The target was a bacterial toxin with the sequence: MSPPAYRLTKAAEDDLARLYEWGIDHFGAEAADIYYDRMITRLESIAEEPMLWQSVDHIRPGYRRSVLKAHSIYYQIAAEHVLIVRILSRENPATSLPDAD

The starting binder was a nanobody, numbered here sequentially along its chain: AVQLQASGGGFVQPGGSLRLSCAASGFTGRILNTGWFRQAPGKEREFVSAIFNEDGKTYYADSVKGRFTISRDNSKNTVYLQMNSLRAEDTATYYCAAIEEIVYDDGGYDDEMYWGQGTQVTVSS

Predicted complex (target, then binder):
Amino acid sequence: MSPPAYRLTKAAEDDLARLYEWGIDHFGAEAADIYYDRMITRLESIAEEPMLWQSVDHIRPGYRRSVLKAHSIYYQIAAEHVLIVRILSRENPATSLPDAD
Amino acid sequence: AVQLQASGGGFVQPGGSLRLSCAASGFTGRILNTGWFRQAPGKEREFVSAIFNEDGKTYYADSVKGRFTISRDNSKNTVYLQMNSLRAEDTATYYCAAIEEIVYDDGGYDDEMYWGQGTQVTVSS
């Protein structure tokens, strides 16, 4: 059985790289690797059960959010995959989100 | 740790009804959302319905809209799935799952997903 698919926007890829680099700089490679692995595991969980995580239509219509520690993972459900749009620190306002398609 | 107990499955003829229950215990944070999923033999698990505790909004898969109703009894920490007009294709193991919000002393928090054991629903003449 194939796992459900997710894809990252270019911005989300950059977000993921930035959180990893920052983690290395401030907490060291081992801690950054652990958090990165947790993030990937969370993205897989979102793709498997995309309808259970919080709807955040009040922030931006068509978006959902899953929170892992210091980050909010914003995503949309597309016809053939889950689209991870941004991975933002919890202190960043949702104004960085693009409009839902 | 959160424990979810799903119950209420059984054998029923097409057109019949069943009510499933998902009772939550052992949580230390808030239960944000509870949902029902199902898996038939040889098929992938699929979303059935969810209820969001904060605003009471409900969601349904297209295949069950108009036939299934999800509800919550806050006094019992229990979520129900009323299944009416059952069809053979509703035959599956039904699982409940919930999201718990865990808040840490430093102001951080997590959303964590927990799963219950399945309860079998069989719709057959």

All structures and outcomes were computed, so each verdict reflects a modelled interface and not a laboratory measurement.

The first mutant combined A98Y and D111K in CDR3. Ala98 had grazed toxin Leu52, while Asp111 had lain against toxin Trp53 and Val67 and hydrogen-bonded to Arg42 and the Val67 backbone. Predicted affinity fell sharply relative to the parent, meaning the best design so far, and no reliable pose emerged. Either added bulk or charge reversal could have been responsible.

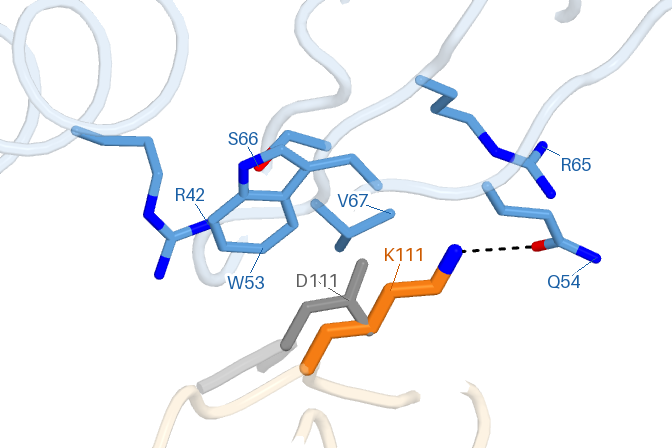
D111K near toxin Arg42, Trp53 and Val67, with the old side chain gray, the new one orange and toxin residues blue. Only one of the repeated predictions is pictured each time, with dashes for its possible hydrogen bonds; the discussion ignores those that don't recur across predictions.

A97W replaced a CDR3 alanine that lightly touched toxin Leu52. The result was a large fall in predicted affinity, with no dependable placement of the binder. There was probably no room for an indole ring.

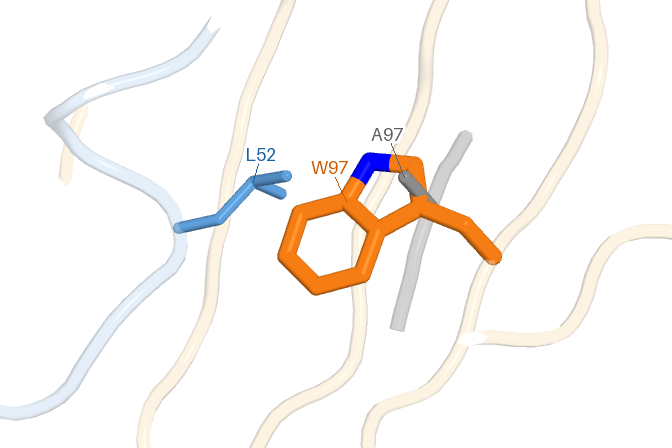
A97W beside toxin Leu52.

G35Y in CDR1 was paired with I99Y in CDR3. Gly35 had skimmed toxin Leu52, and Ile99 had rested on both Leu52 and Trp53. Predicted affinity dropped steeply and the pose became uncertain, perhaps because one or both rings crowded this hydrophobic patch.

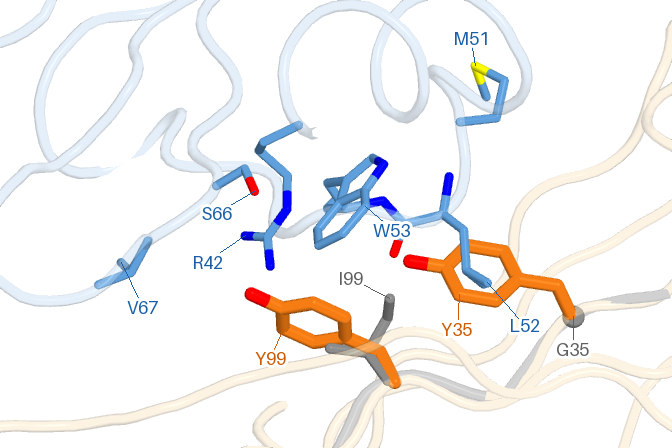
G35Y and I99Y laid onto the parent's pose, near toxin Leu52 and Trp53.

G108D and Y109S altered adjacent CDR3 residues. Gly108 had brushed toxin Arg90, while Tyr109 had contacted toxin Val67 and Arg90 and shared a backbone hydrogen bond with Lys69. Predicted affinity rose greatly, and this mutant became the parent. Asp108 lay against toxin Lys69 and Ala70 and formed a salt bridge with Arg90, and Ser109 kept the backbone bond, although binder Glu112 lost its bridge to toxin Arg38. The new charge pair plausibly helped, but neither change was tested alone.

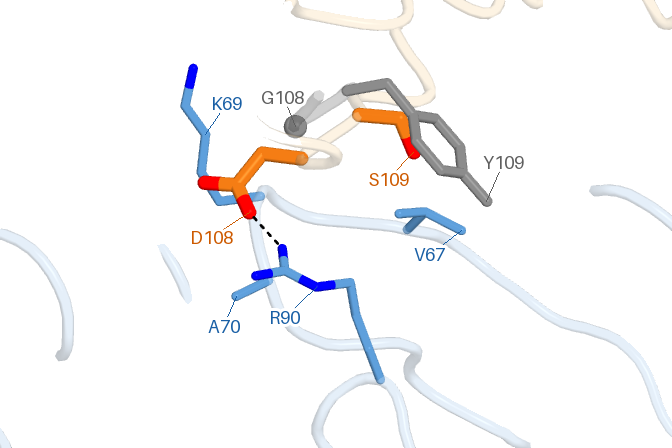
G108D and Y109S with toxin Val67, Lys69, Ala70 and Arg90.

N33I replaced a CDR1 asparagine that touched toxin Leu52 and hydrogen-bonded to its backbone and to toxin Gln54. Predicted affinity fell far below the parent's, and no trustworthy pose remained. Isoleucine is similar in size but has no polar side-chain atoms, which suggested that those bonds mattered.

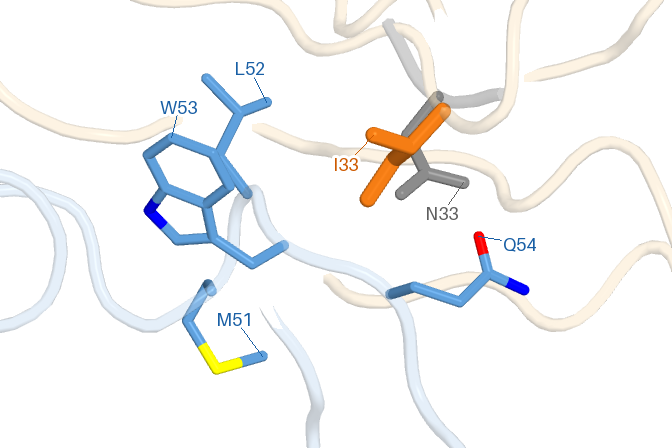
N33I near toxin Leu52 and Gln54.

N33Y exchanged the same amide, with its bonds to toxin Leu52 and Gln54, for a phenol. Here too predicted affinity plunged and the pose was unresolved. Tyrosine can form hydrogen bonds, but its hydroxyl probably sat too far out to replace those of asparagine.

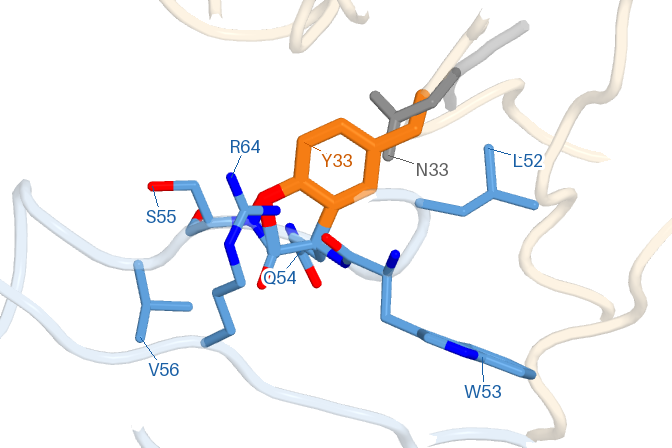
N33Y near toxin Leu52, Gln54 and Arg64.

F52V in CDR2 accompanied M113L in CDR3. Phe52 had made glancing contacts with toxin Met51 through Ser55 and Arg64, and Met113 had lain across toxin Glu49, Leu52 and Trp53. A large loss of predicted affinity followed. Val52 had no stable contact and Leu113 no longer reached Glu49, so either change may have contributed.

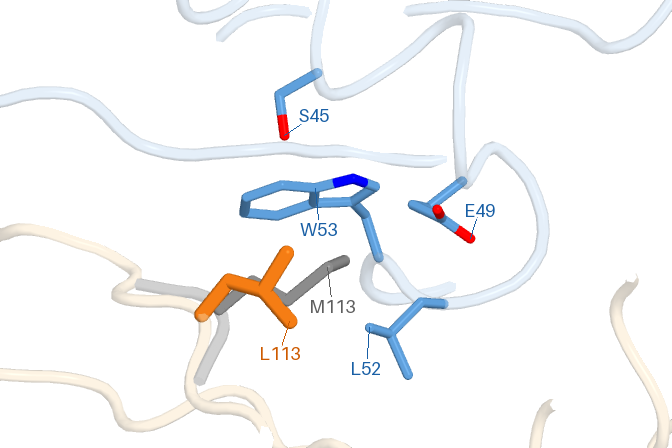
M113L with toxin Glu49, Leu52 and Trp53.

D108F and M113I replaced the aspartate paired with toxin Arg90 and the methionine spanning toxin Glu49, Leu52 and Trp53. Predicted affinity fell. Ile113 retained all three partners, whereas Phe108 stayed against toxin Lys69 and Ala70 without the salt bridge. That loss was a plausible cause, even though binder Asp110 and Glu112 gained bridges to toxin Arg38.

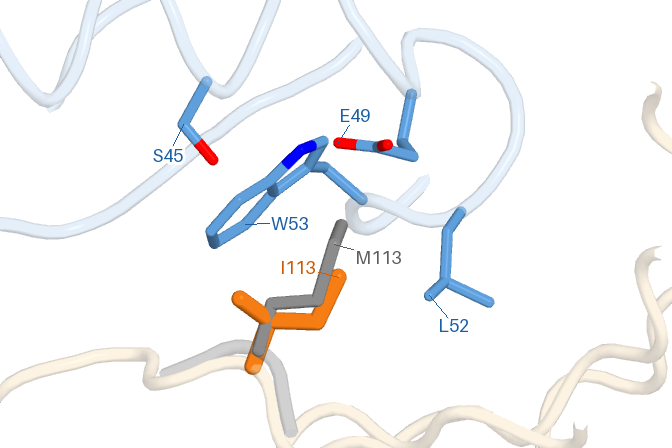
M113I with toxin Glu49, Leu52 and Trp53.

G35I and F52S changed two residues that had only skimmed the toxin at and around Leu52. The mutant had lower predicted affinity than its parent. Ile35 pressed on toxin Leu52 and Ser52 grazed toxin Ser55, but binder Met113 lost Glu49 and Trp53 as partners, and binder Asp108 lost its bridge to Arg90. Bulk at position 35 may have shifted the binder, at a cost that new contacts elsewhere did not repay.

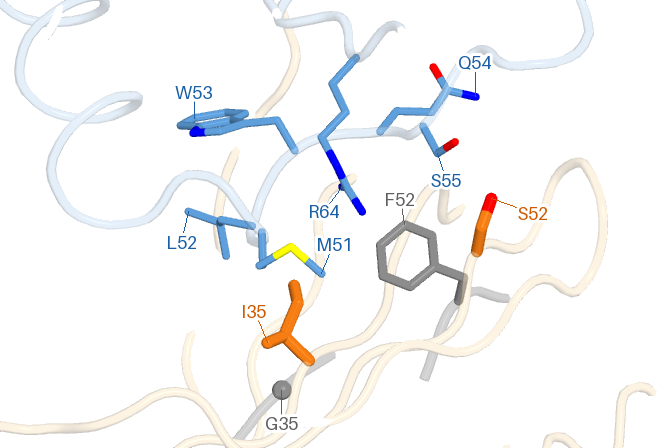
G35I and F52S near toxin Leu52, Trp53 and Ser55.

In CDR3, Y104L replaced a tyrosine in faint contact with toxin Lys69, and E112I a glutamate bridged to toxin Arg42. Predicted affinity declined. Leu104 settled against Lys69, but Ile112 had no lasting contact, and binder Asp110 traded its bridge with Lys69 for one with toxin Arg38. Removing an acid from this basic surface was a likely cost.

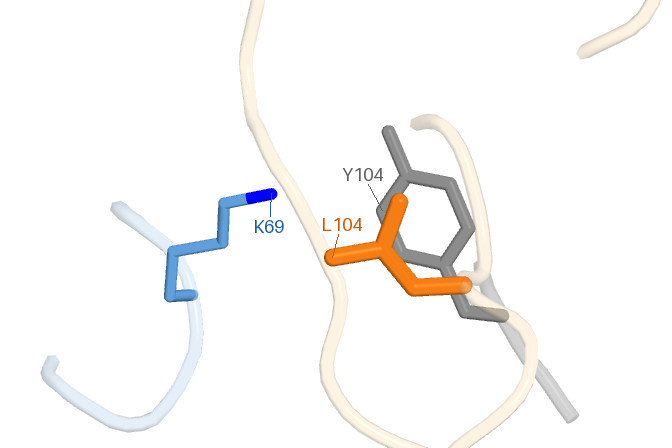
Y104L beside toxin Lys69.

I99M and Y104F altered the isoleucine on toxin Leu52 and Trp53 and the tyrosine near toxin Lys69. Although both changes were conservative, predicted affinity fell heavily, leaving no credible pose. The patch may prefer isoleucine's branched shape, but the lost hydroxyl could not be excluded as the cause.

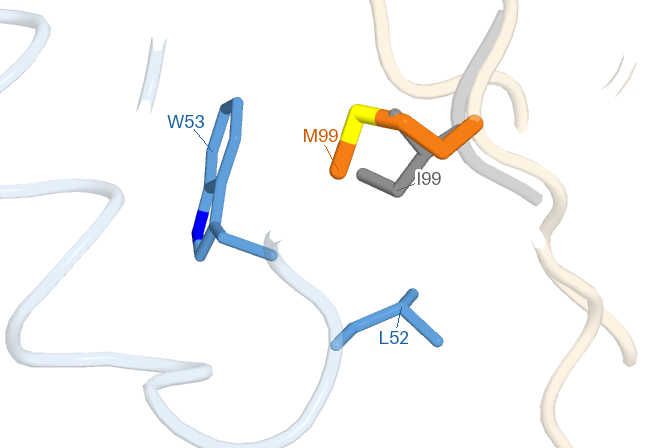
I99M with toxin Leu52 and Trp53.

Y104E, again near toxin Lys69, was combined with D111L, at the aspartate contacting toxin Arg42, Trp53 and Val67. Predicted affinity was much reduced, and the binder could not be placed reliably. Leucine cannot make aspartate's side-chain hydrogen bond to the Val67 backbone, which offered one explanation.

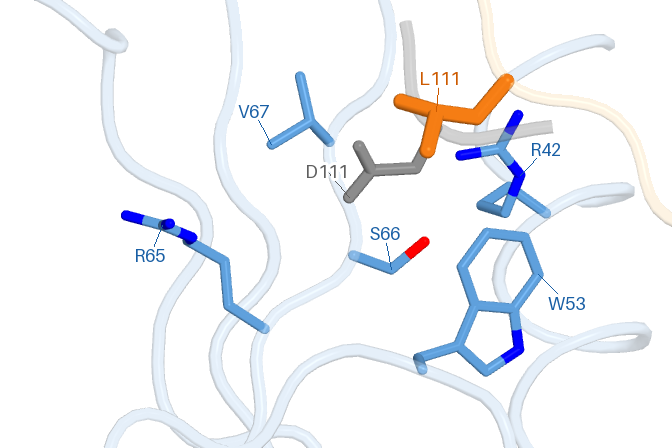
D111L near toxin Arg42, Trp53 and Val67.

G35F, at the glycine bordering toxin Leu52, was next paired with D111L, at the aspartate bonded to toxin Val67. The fall in predicted affinity was large, with no convincing pose. Every mutant lacking Asp111 or Gly35 had fared poorly, suggesting that both mattered, although each carried a second change.

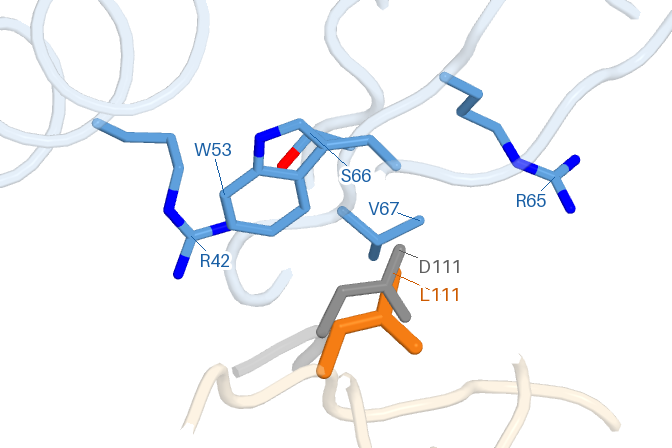
D111L laid onto the parent's pose, near toxin Arg42, Trp53 and Val67.

M113V alone shortened the side chain lying across toxin Glu49, Leu52 and Trp53. This lowered predicted affinity. Val113 kept Leu52 and Trp53 but not Glu49, and binder Ala97 gained contact with Leu52. Branching close to the backbone may have suited the site poorly, though the contacts did not settle the cause.

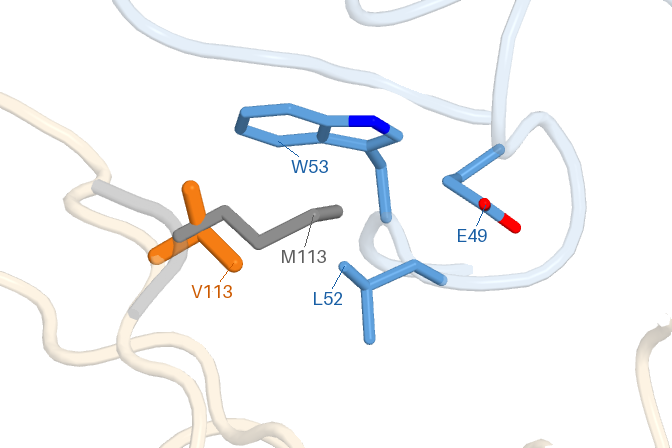
M113V with toxin Glu49, Leu52 and Trp53.

E101R replaced a CDR3 glutamate with no stable contact, and M113N the methionine on toxin Glu49, Leu52 and Trp53. Predicted affinity rose, and both changes were carried forward. Arg101 hydrogen-bonded to toxin Gln54 and leaned on Val67, despite the like charge of toxin Arg65 nearby, while Asn113 kept Leu52 and Trp53. Binder Leu32 and Tyr59 also gained contacts with toxin Gln54 and Ser55, respectively. Arginine's long reach probably contributed, but its effect was not isolated.

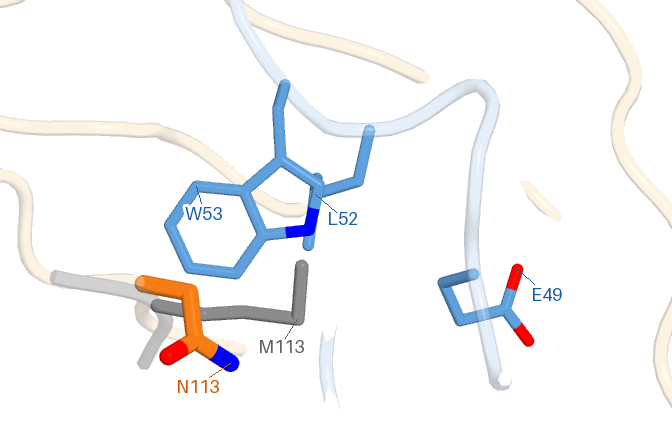
M113N with toxin Glu49, Leu52 and Trp53.

F52N replaced the CDR2 ring that now rested on toxin Trp53, Gln54 and Ser55. A rise in predicted affinity made this mutant the new parent. Asn52 hydrogen-bonded to both the backbone and side chain of Ser55, and binder Trp115 reached toxin Leu52, although Arg101 lost its bond to Gln54. A small amide apparently matched this polar loop better than a ring did.

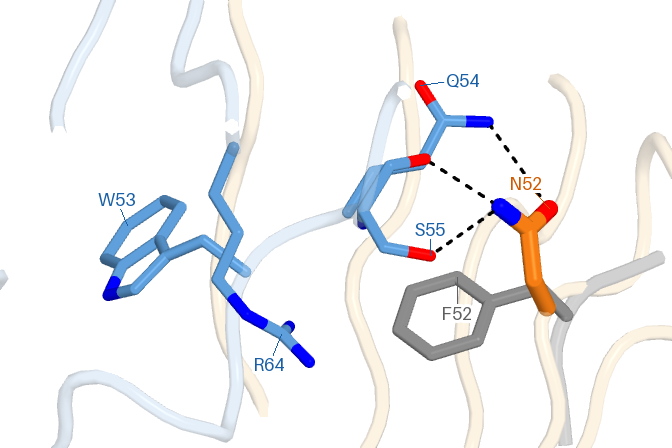
F52N with toxin Trp53, Gln54 and Ser55.

R30I removed a CDR1 arginine without a steady partner, and R101Y the arginine lying on toxin Val67 near Arg65. Predicted affinity fell sharply. Tyr101 still touched Val67 and Ile30 still had no stable contact, so the contacts did not explain the loss.

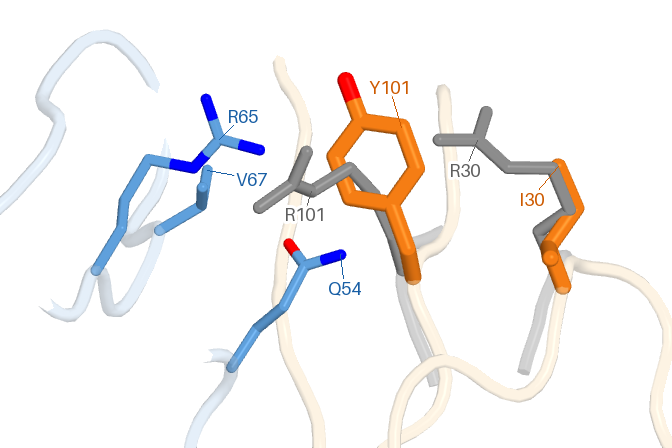
R30I and R101Y, with toxin Gln54, Arg65 and Val67.

In CDR2, N52D changed the asparagine bonded to toxin Ser55, and D55E an aspartate that grazed toxin His58. Predicted affinity was essentially unchanged, and the parent was retained. Asp52 only brushed Ser55 and binder Tyr59 lost contacts, but Glu55 hydrogen-bonded to His58 and binder Arg101 regained its bond to toxin Gln54. Gains and losses may have cancelled.

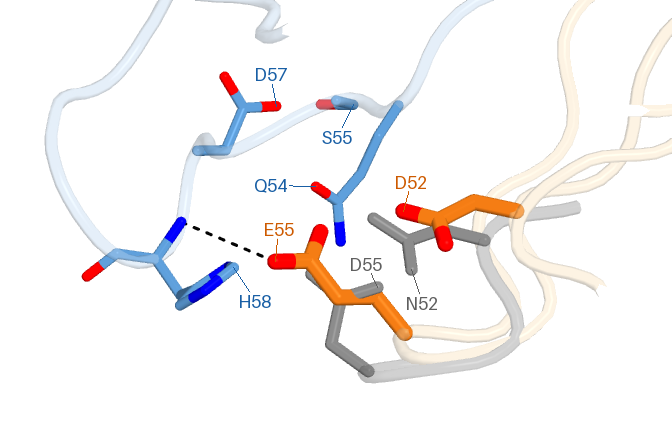
N52D and D55E with toxin Gln54, Ser55, Asp57 and His58.

N113G removed the side chain resting on toxin Leu52 and Trp53. Predicted affinity held about level, and the change was not kept. Gly113 made no persistent contact and binder Trp115 lost Leu52, while binder Asn33 gained a bond to the toxin Met51 backbone. The asparagine at 113 therefore seemed to contribute little.

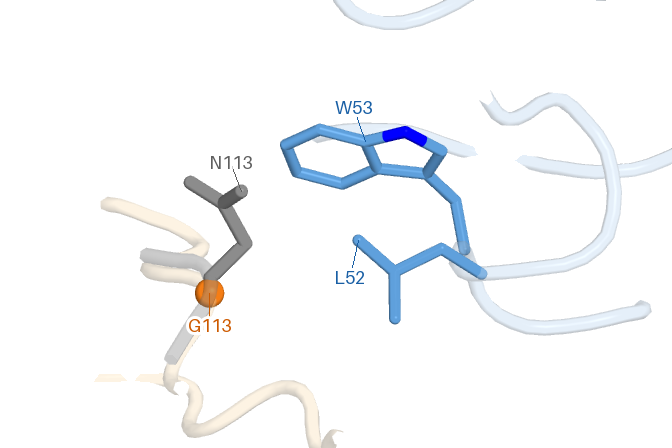
N113G beside toxin Leu52 and Trp53.

The best design overall carried F52N, E101R, G108D, Y109S and M113N, with a confidently modelled interface and a predicted affinity far above that of the starting binder. Its sequence was: AVQLQASGGGFVQPGGSLRLSCAASGFTGRILNTGWFRQAPGKEREFVSAINNEDGKTYYADSVKGRFTISRDNSKNTVYLQMNSLRAEDTATYYCAAIERIVYDDGDSDDENYWGQGTQVTVSS

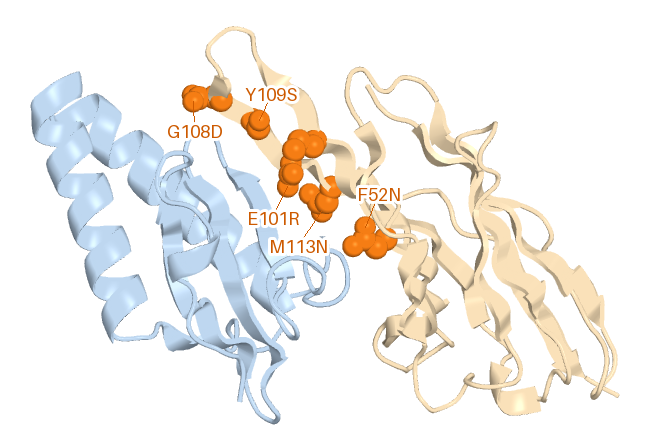
The final complex, with the toxin pale blue, the binder pale orange and side chains that differ from the start as orange spheres.

The predictions favored a binder that covered the toxin's hydrophobic Met51, Leu52 and Trp53 with Ile99 and the framework aromatics Phe37, Phe47 and Trp115, and surrounded this patch with polar partners. Small amides suited binder positions 33 and 52, which hydrogen-bonded to the toxin loop from Leu52 to Ser55. Acids suited CDR3, where Asp108 and Asp110 paired with toxin Arg90 and Lys69, and Asp111 bonded to the toxin Val67 backbone. Arginine at binder position 101 was also favored, though, like Asp108, Asp111 and Ile99, only on the evidence of paired changes. Position 113 could do without a side chain in the final background. The predictions argued against bulk at binder positions 35 and 97, and possibly 98, against replacing Asn33 or Ile99, and against exchanging the acids at 108, 111 and 112 for hydrophobic residues.